# Substitutions in a nanobody against RuvC

The target is the bacterial crossover junction endodeoxyribonuclease RuvC: MEEERIILGIDPGTNIMGYGIISILNKKMKMVQMGVIHLEKLDGHALKLKRIFERTVQLVDEYNPDEVSLEAPFFGKNVQSMLKLGRAQGVAMAAALYRDVPIFEYTPKKIKKSITGNGNASKVQVASMLQSLFDIKSMPKHLDATDGLAAAACHYFQRNDSSSGKSYSSWSSFLKDNPDKLA

The starting nanobody, numbered sequentially along its chain: QVQLVESGGGVVQAGGSLRLSCAASGSLSNFARLAWYRQAPGNVRRLVAAIFVAVGVTNYEDSVRGRFTISRDNAENTVSLQMNSLKPEDTAIYYCNVRPKPHLGSPGADSWGQGTQVTVSS

Structure prediction before any mutation:
Amino acid sequence: MEEERIILGIDPGTNIMGYGIISILNKKMKMVQMGVIHLEKLDGHALKLKRIFERTVQLVDEYNPDEVSLEAPFFGKNVQSMLKLGRAQGVAMAAALYRDVPIFEYTPKKIKKSITGNGNASKVQVASMLQSLFDIKSMPKHLDATDGLAAAACHYFQRNDSSSGKSYSSWSSFLKDNPDKLA
Amino acid sequence: QVQLVESGGGVVQAGGSLRLSCAASGSLSNFARLAWYRQAPGNVRRLVAAIFVAVGVTNYEDSVRGRFTISRDNAENTVSLQMNSLKPEDTAIYYCNVRPKPHLGSPGADSWGQGTQVTVSS
């Protein structure tokens, strides 16, 4: 049976969480929805984590996706920010698993490369490519919505590019694709 | 358990039209996505058209785009497929399909109708 596949993409943040839903039919992607969840007005990290959990569960309930794609936090200079982002991602991951939905993670560099061919593309460049790819008539006020959509599209492209000659460790493959992680 | 009953199938000449209907035993708001599939002789079952309940976005297989229209009636709890400009290759058993919204403790599996035959003669 050739079936539709539904992918929910999420970019968990501490100020804004982006999300996008795509439907894949016969190797063609269609955007179902994208949006943002505002967290910046919540007083304290704990309330932000609660909102991330609740809204991720709500998205899973509303769209019943086959798979969830999460943007992984990347290494930066600020350890406290990295810890907060890691918690946000962990909560989003737990929310999807609460509904038994398989989860896949992708680095920001992998997502950018899958969309634009350039792992160092700007947010605007990624958003512009997604606009063309999905024929988006009106771009959202907050481009953070496109981060979630990008994560979903990345997962689709990675599945199709999965020929999978894995004669060596996953760690070696990861470092080749993410040389900035060596810093 | 959702009961799905299809109707409206039959035999039609090429270029003709048919309207398929699917009655659901419960509210359409209980579903994430409504769909029609078809299975031609000797082939796998394939998605024809889908509509996402929350936003009304539709998706169509390329071979039917512009000829078929999926729609829903929330008051009657029905999903319909208007099929125009029918071709012999549209001959298949057509199935109504619904994807539920998940619930705590529920498996969330899709539900299927029994199917209705559509035959397009030249």

Nothing here is measured: all structures and effects on binding are a model's predictions.

## Round 1: Ala50Val

What does a larger side chain do at CDR2 position 50?

Prediction: Ala50Val is a predicted gain. Alanine only grazes target Glu4, whereas valine also brushes Ser23, and binder Arg33 now packs against Glu4. The branched side chain may fill a small gap. This variant becomes the template, the best design so far, on which further substitutions are made.

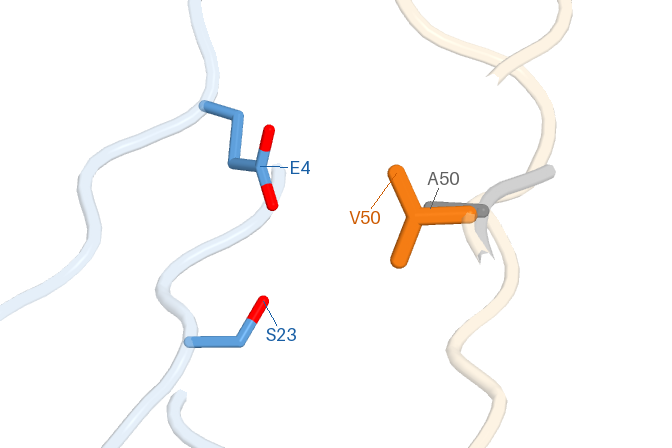
Ala50Val beside target Glu4 and Ser23, with the old side chain gray, the new one orange and target residues blue. These views use one predicted model apiece and draw its polar contacts as dashes; some don't hold up in repeat predictions, and the text doesn't count them.

## Round 2: Ala32Leu and Val55Ala

What if a CDR1 residue grows while a CDR2 residue shrinks?

Prediction: Ala32Leu with Val55Ala is a far poorer predicted binder. In the template, Ala32 rests against target Tyr63, and Val55 lightly touches target Val32, Gln33 and Tyr63. The variant cannot be placed reliably, and this round alone cannot apportion the blame.

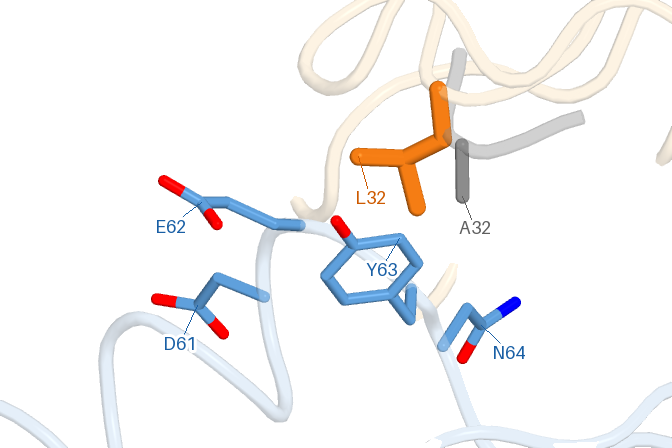
Ala32Leu near target Asp61, Glu62, Tyr63 and Asn64.

## Round 3: Val55Ile

How does one extra carbon at position 55 fare?

Prediction: Val55Ile comes out far behind, with no dependable binding arrangement. Isoleucine preserves valine's branching and hydrophobicity, and valine's faint contacts with target Val32, Gln33 and Tyr63 do not explain so large an effect.

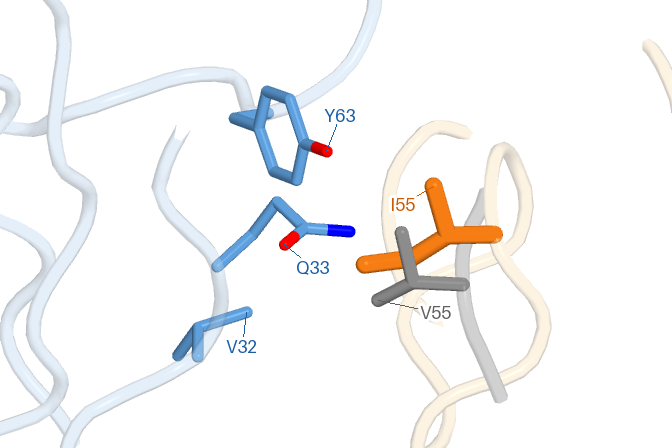
Val55Ile with target Val32, Gln33 and Tyr63.

## Round 4: Val57Ile

And the same exchange at CDR2 position 57?

Prediction: Val57Ile is a large predicted loss. Val57 lies against Val32 on a target strand, while the variant's placement is uncertain. This hydrophobic contact may leave little room for a longer branch.

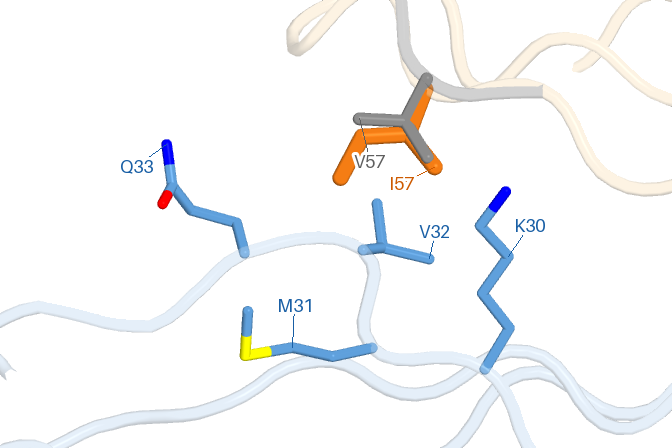
Val57Ile, superimposed on the template's pose, beside target Lys30 through Gln33.

## Round 5: Val50Leu and Asn59Ala

What follows from lengthening position 50 and trimming position 59 in CDR2?

Prediction: With Val50Leu and Asn59Ala, the nanobody is predicted to bind much more weakly. Val50 skims target Glu4 and Ser23, and Asn59 leans on target Leu25 and Lys30, but the variant finds no convincing fit. Crowding by leucine, lost packing at 59, or both could be responsible.

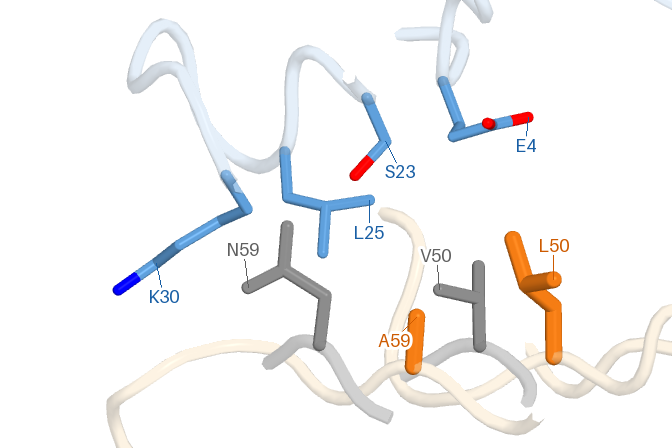
Val50Leu and Asn59Ala among target Glu4, Ser23, Leu25 and Lys30.

## Round 6: Arg99Glu and Pro102Tyr

How does CDR3 respond to a reversed charge and an aromatic ring?

Prediction: Arg99Glu with Pro102Tyr is predicted to bind far worse, and its position is unresolved. Binder Arg99 packs against target Ile6 and Asn64, hydrogen-bonds to the Asn64 backbone and forms a salt bridge with Asp66. Pro102 sits against target Asp61 and Asn64. Glutamate plausibly repels Asp66, though tyrosine's bulk may also contribute.

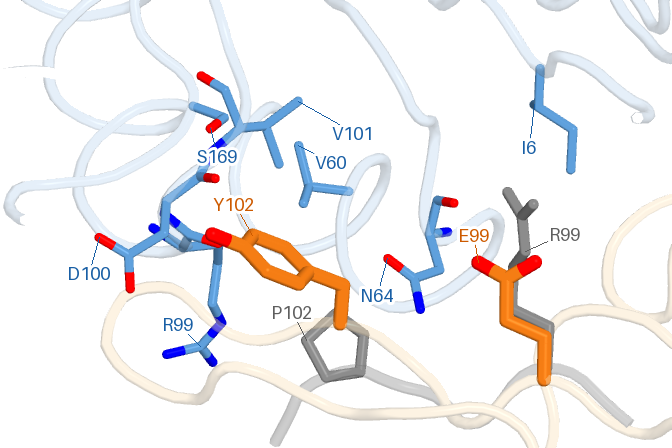
Arg99Glu and Pro102Tyr, overlaid on the template's pose, near target Ile6, Val60, Asn64 and Arg99.

## Round 7: His103Asp

What does an acid do at CDR3 position 103?

Prediction: His103Asp is a poorer predicted binder. Histidine packs against and hydrogen-bonds to Asp61 on a target helix, whereas aspartate keeps no lasting target contact. The two carboxylates probably repel each other.

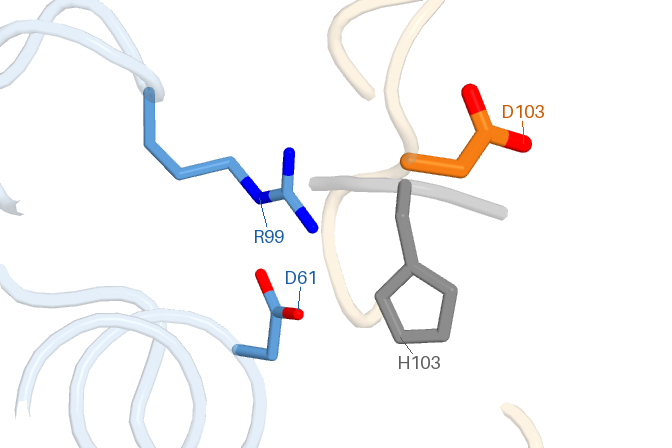
His103Asp with target Asp61 and Arg99.

## Round 8: Ala32Leu

What does leucine at 32 do when Val55 stays in place?

Prediction: Ala32Leu alone comes out far behind in the prediction. Alanine's contact with target Tyr63 gives way to a complex with no trustworthy geometry. Leucine therefore suffices for a loss like that of round 2, while the effect of Val55Ala remains unknown.

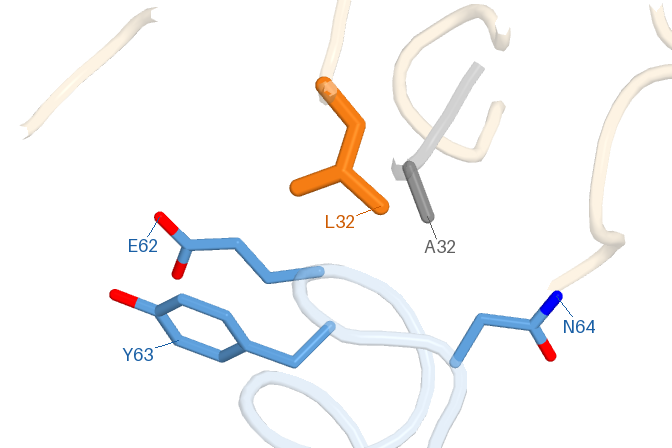
Ala32Leu beside target Glu62, Tyr63 and Asn64.

## Round 9: Ala32Met

Does a flexible, unbranched side chain behave differently there?

Prediction: Ala32Met is also predicted to bind far more weakly, again without a settled placement. Together with leucine, it suggests that the space against Tyr63 on the target helix suits a methyl group and excludes long side chains.

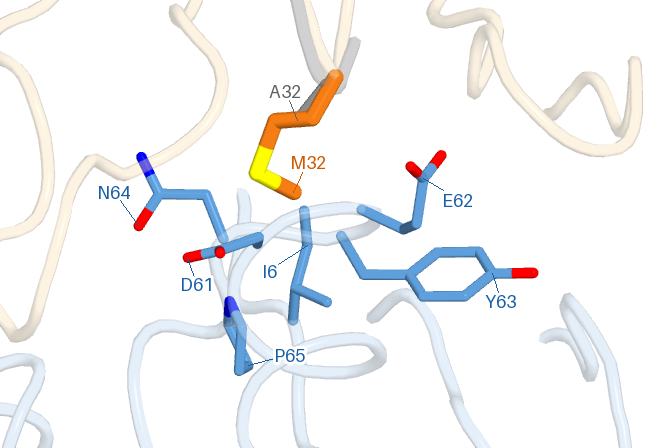
Ala32Met, laid over the template's pose, near target Ile6 and Asp61 through Pro65.

## Round 10: Pro102Leu

What happens when the proline at CDR3 position 102 becomes leucine?

Prediction: Pro102Leu is predicted to bind more tightly and joins the template. Leucine retains the packing against target Asp61 and Asn64, reaches Val60, and makes a backbone-to-backbone hydrogen bond with Asp61. Proline lacks a backbone NH, so the gain may reflect a new donor as well as hydrophobic reach.

Elsewhere, binder Leu47 gains a backbone hydrogen bond to target Asn26. Binder Thr58 loses its own to target Lys30, and binder Lys101 stops packing against Asp61.

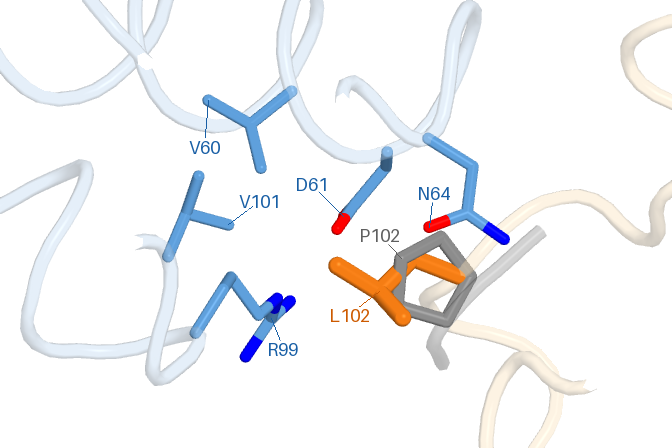
Pro102Leu with target Val60, Asp61, Asn64, Arg99 and Val101.

## Round 11: Arg33Ile and Val55Arg

What if CDR1 gives up an arginine and CDR2 acquires one?

Prediction: Arg33Ile with Val55Arg brings a large predicted loss and no credible docking. In the template, Arg33 packs and forms a salt bridge with target Glu4, and Val55 rests on target Gln33. Either removing the charge pair or crowding position 55 could explain it.

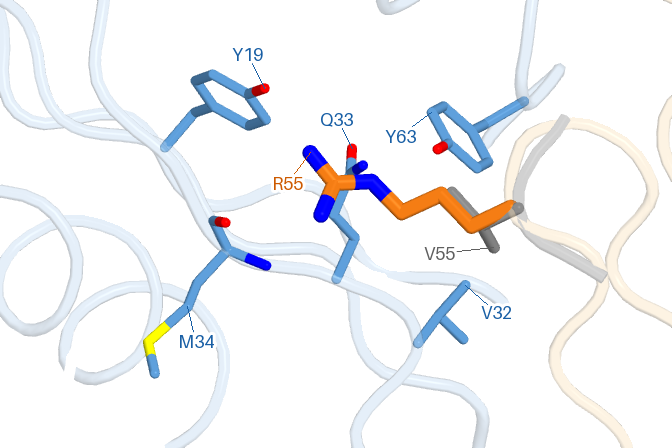
Val55Arg, superimposed on the template's pose, near target Val32, Gln33, Met34 and Tyr63.

## Round 12: Val57Thr and Leu104Pro

How do a hydroxyl in CDR2 and a proline in CDR3 fare together?

Prediction: Val57Thr with Leu104Pro comes out ahead, and both enter the template. Val57 by now only grazes target Met31 and Val32. Threonine, similar in size, packs against Val32 and hydrogen-bonds to its backbone. Leu104 has no persistent contact, while proline brushes the target's Arg99 and may stiffen the loop. Neither substitution can be credited alone.

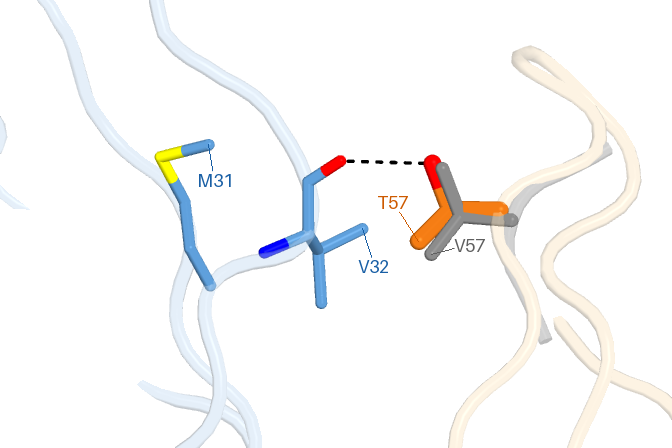
Val57Thr beside target Met31 and Val32.

## Round 13: Pro100Ser and Leu102Phe

What comes of serine at 100 and phenylalanine at 102 in CDR3?

Prediction: Pro100Ser with Leu102Phe is predicted to bind worse. Their backbone hydrogen bonds to target Asn64 and Asp61 survive, but phenylalanine trades leucine's packing on Val60 and Asn64 for the target's Arg99. The flat ring may fit less well, or serine may loosen the loop.

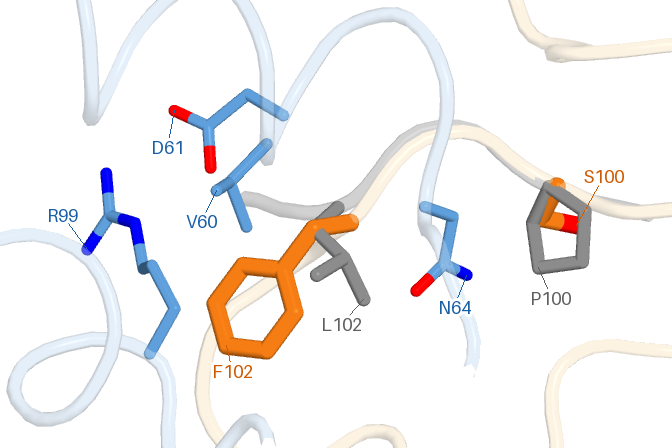
Pro100Ser and Leu102Phe with target Val60, Asp61, Asn64 and Arg99.

## Round 14: Gly108Ser

Does a small side chain at CDR3 position 108 matter?

Prediction: Gly108Ser leaves predicted binding about level, so the template keeps glycine. Both residues hydrogen-bond to target Asn64 through their backbone, which probably explains the indifference.

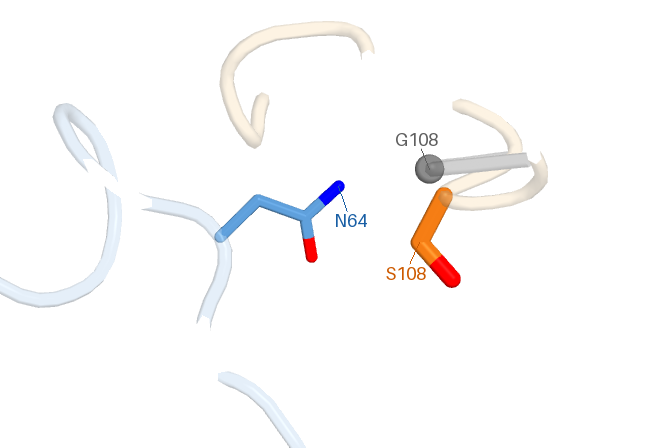
Gly108Ser beside target Asn64.

## Round 15: Phe52Tyr and Pro100Leu

What if the CDR2 ring at 52 gains a hydroxyl while position 100 becomes leucine?

Prediction: Phe52Tyr with Pro100Leu is a much poorer predicted binder. Phe52 lies on the target strand residues Ile6, Ser23 and Val32. Tyrosine packs against Glu4, Ile6 and Val32 and hydrogen-bonds to Glu4 and Ser23, while position 100 keeps its backbone bond to target Asn64.

Binder Arg33 and Tyr60 gain contacts, but binder Leu47 loses its bond to Asn26, and Ala54 and Thr57 lose packing on target Glu62 and Val32. Burying a hydroxyl or removing proline's rigidity may cost more than the new bonds return.

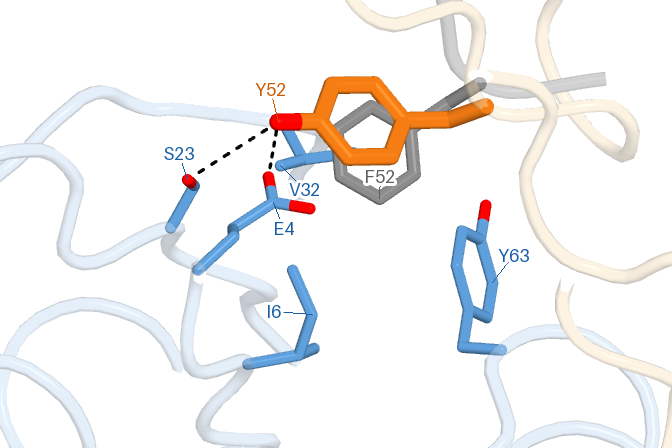
Phe52Tyr among target Glu4, Ile6, Ser23, Val32 and Tyr63.

## Round 16: Arg99Asn and Pro104Asn

How do neutral amides serve at these CDR3 positions?

Prediction: Arg99Asn with Pro104Asn is a predicted loss. Asn99 hydrogen-bonds to target Asn64 but lacks arginine's packing and its salt bridge with Asp66. Asn104, like proline, just brushes the target's Arg99.

Binder Arg33 picks up contacts with target Ile6, Tyr63 and Asn64, while binder Arg45, Leu47 and Gly108 lose backbone hydrogen bonds. The missing arginine is a likely cause, although a looser loop could contribute.

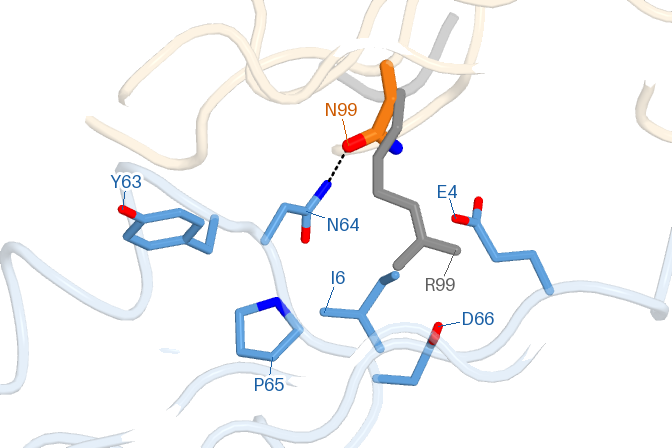
Arg99Asn near target Glu4, Ile6 and Tyr63 through Asp66.

## Round 17: Asn59Tyr

What does an aromatic ring do at CDR2 position 59?

Prediction: Asn59Tyr is predicted to bind about as well as the template, which stays unchanged. Asparagine rests on target Lys30, and tyrosine adds Leu25, Met31 and a hydrogen bond to the Met31 backbone.

Binder Tyr37 gains contacts with target Glu4, but that residue loses its salt bridge to Arg33 and its packing with Leu47. Binder Arg45 also loses its backbone bond to target Glu2. These changes appear to cancel.

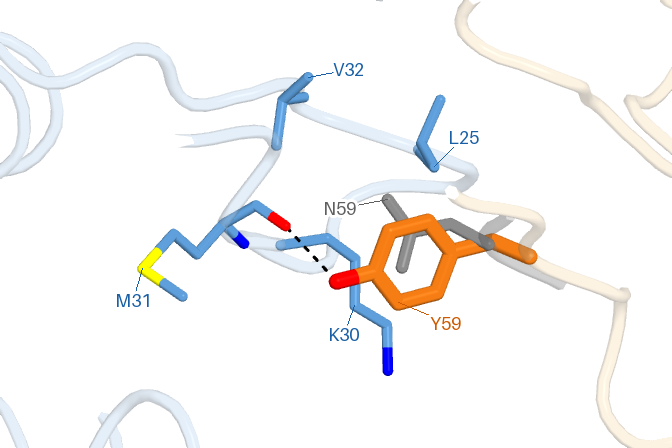
Asn59Tyr with target Leu25, Lys30, Met31 and Val32.

## Ala50Val, Val57Thr, Pro102Leu and Leu104Pro together

The best design carries these four substitutions and is predicted to bind far better than the start: QVQLVESGGGVVQAGGSLRLSCAASGSLSNFARLAWYRQAPGNVRRLVAVIFVAVGTTNYEDSVRGRFTISRDNAENTVSLQMNSLKPEDTAIYYCNVRPKLHPGSPGADSWGQGTQVTVSS

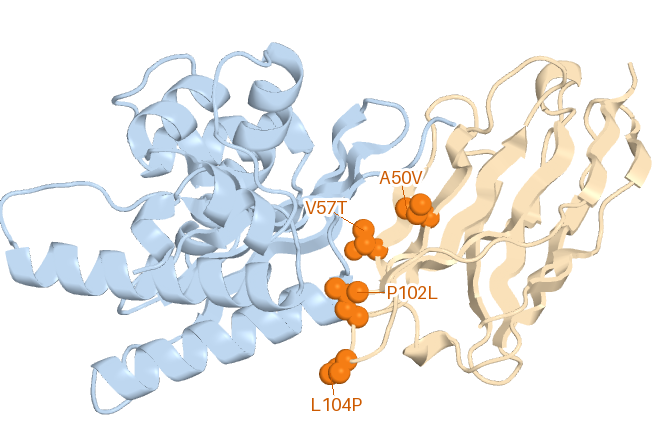
The final complex, with the target pale blue, the binder pale orange and the substituted side chains as orange spheres.

## What does RuvC want from a binder?

The predictions favor complementary charges: binder Arg33, Arg46, Arg99 and Lys101 face target Glu4, Glu2, Asp66 and Glu62 respectively, and binder Asp62 faces target Lys28 and Lys30. Binder Leu47 and Phe52 supply hydrophobic packing on the target's strands.

They also favor closely matched sizes on the binder: alanine at 32, valine at 50 and 55, and leucine at 102, with its aliphatic reach and free backbone NH. Small, polar threonine at 57 is favored together with proline at 104. Positions 100 and 108 engage target Asn64 through their backbones, while serine at 108 and tyrosine at 59 are merely tolerated.

The predictions argue against bulk at 32, isoleucine at 55 or 57, and aspartate at 103. Replacing Arg33, Phe52, Arg99 or Pro100 also looks risky, though that evidence comes only from paired substitutions. A new contact seems to help only when it outweighs what the rest of the interface gives up.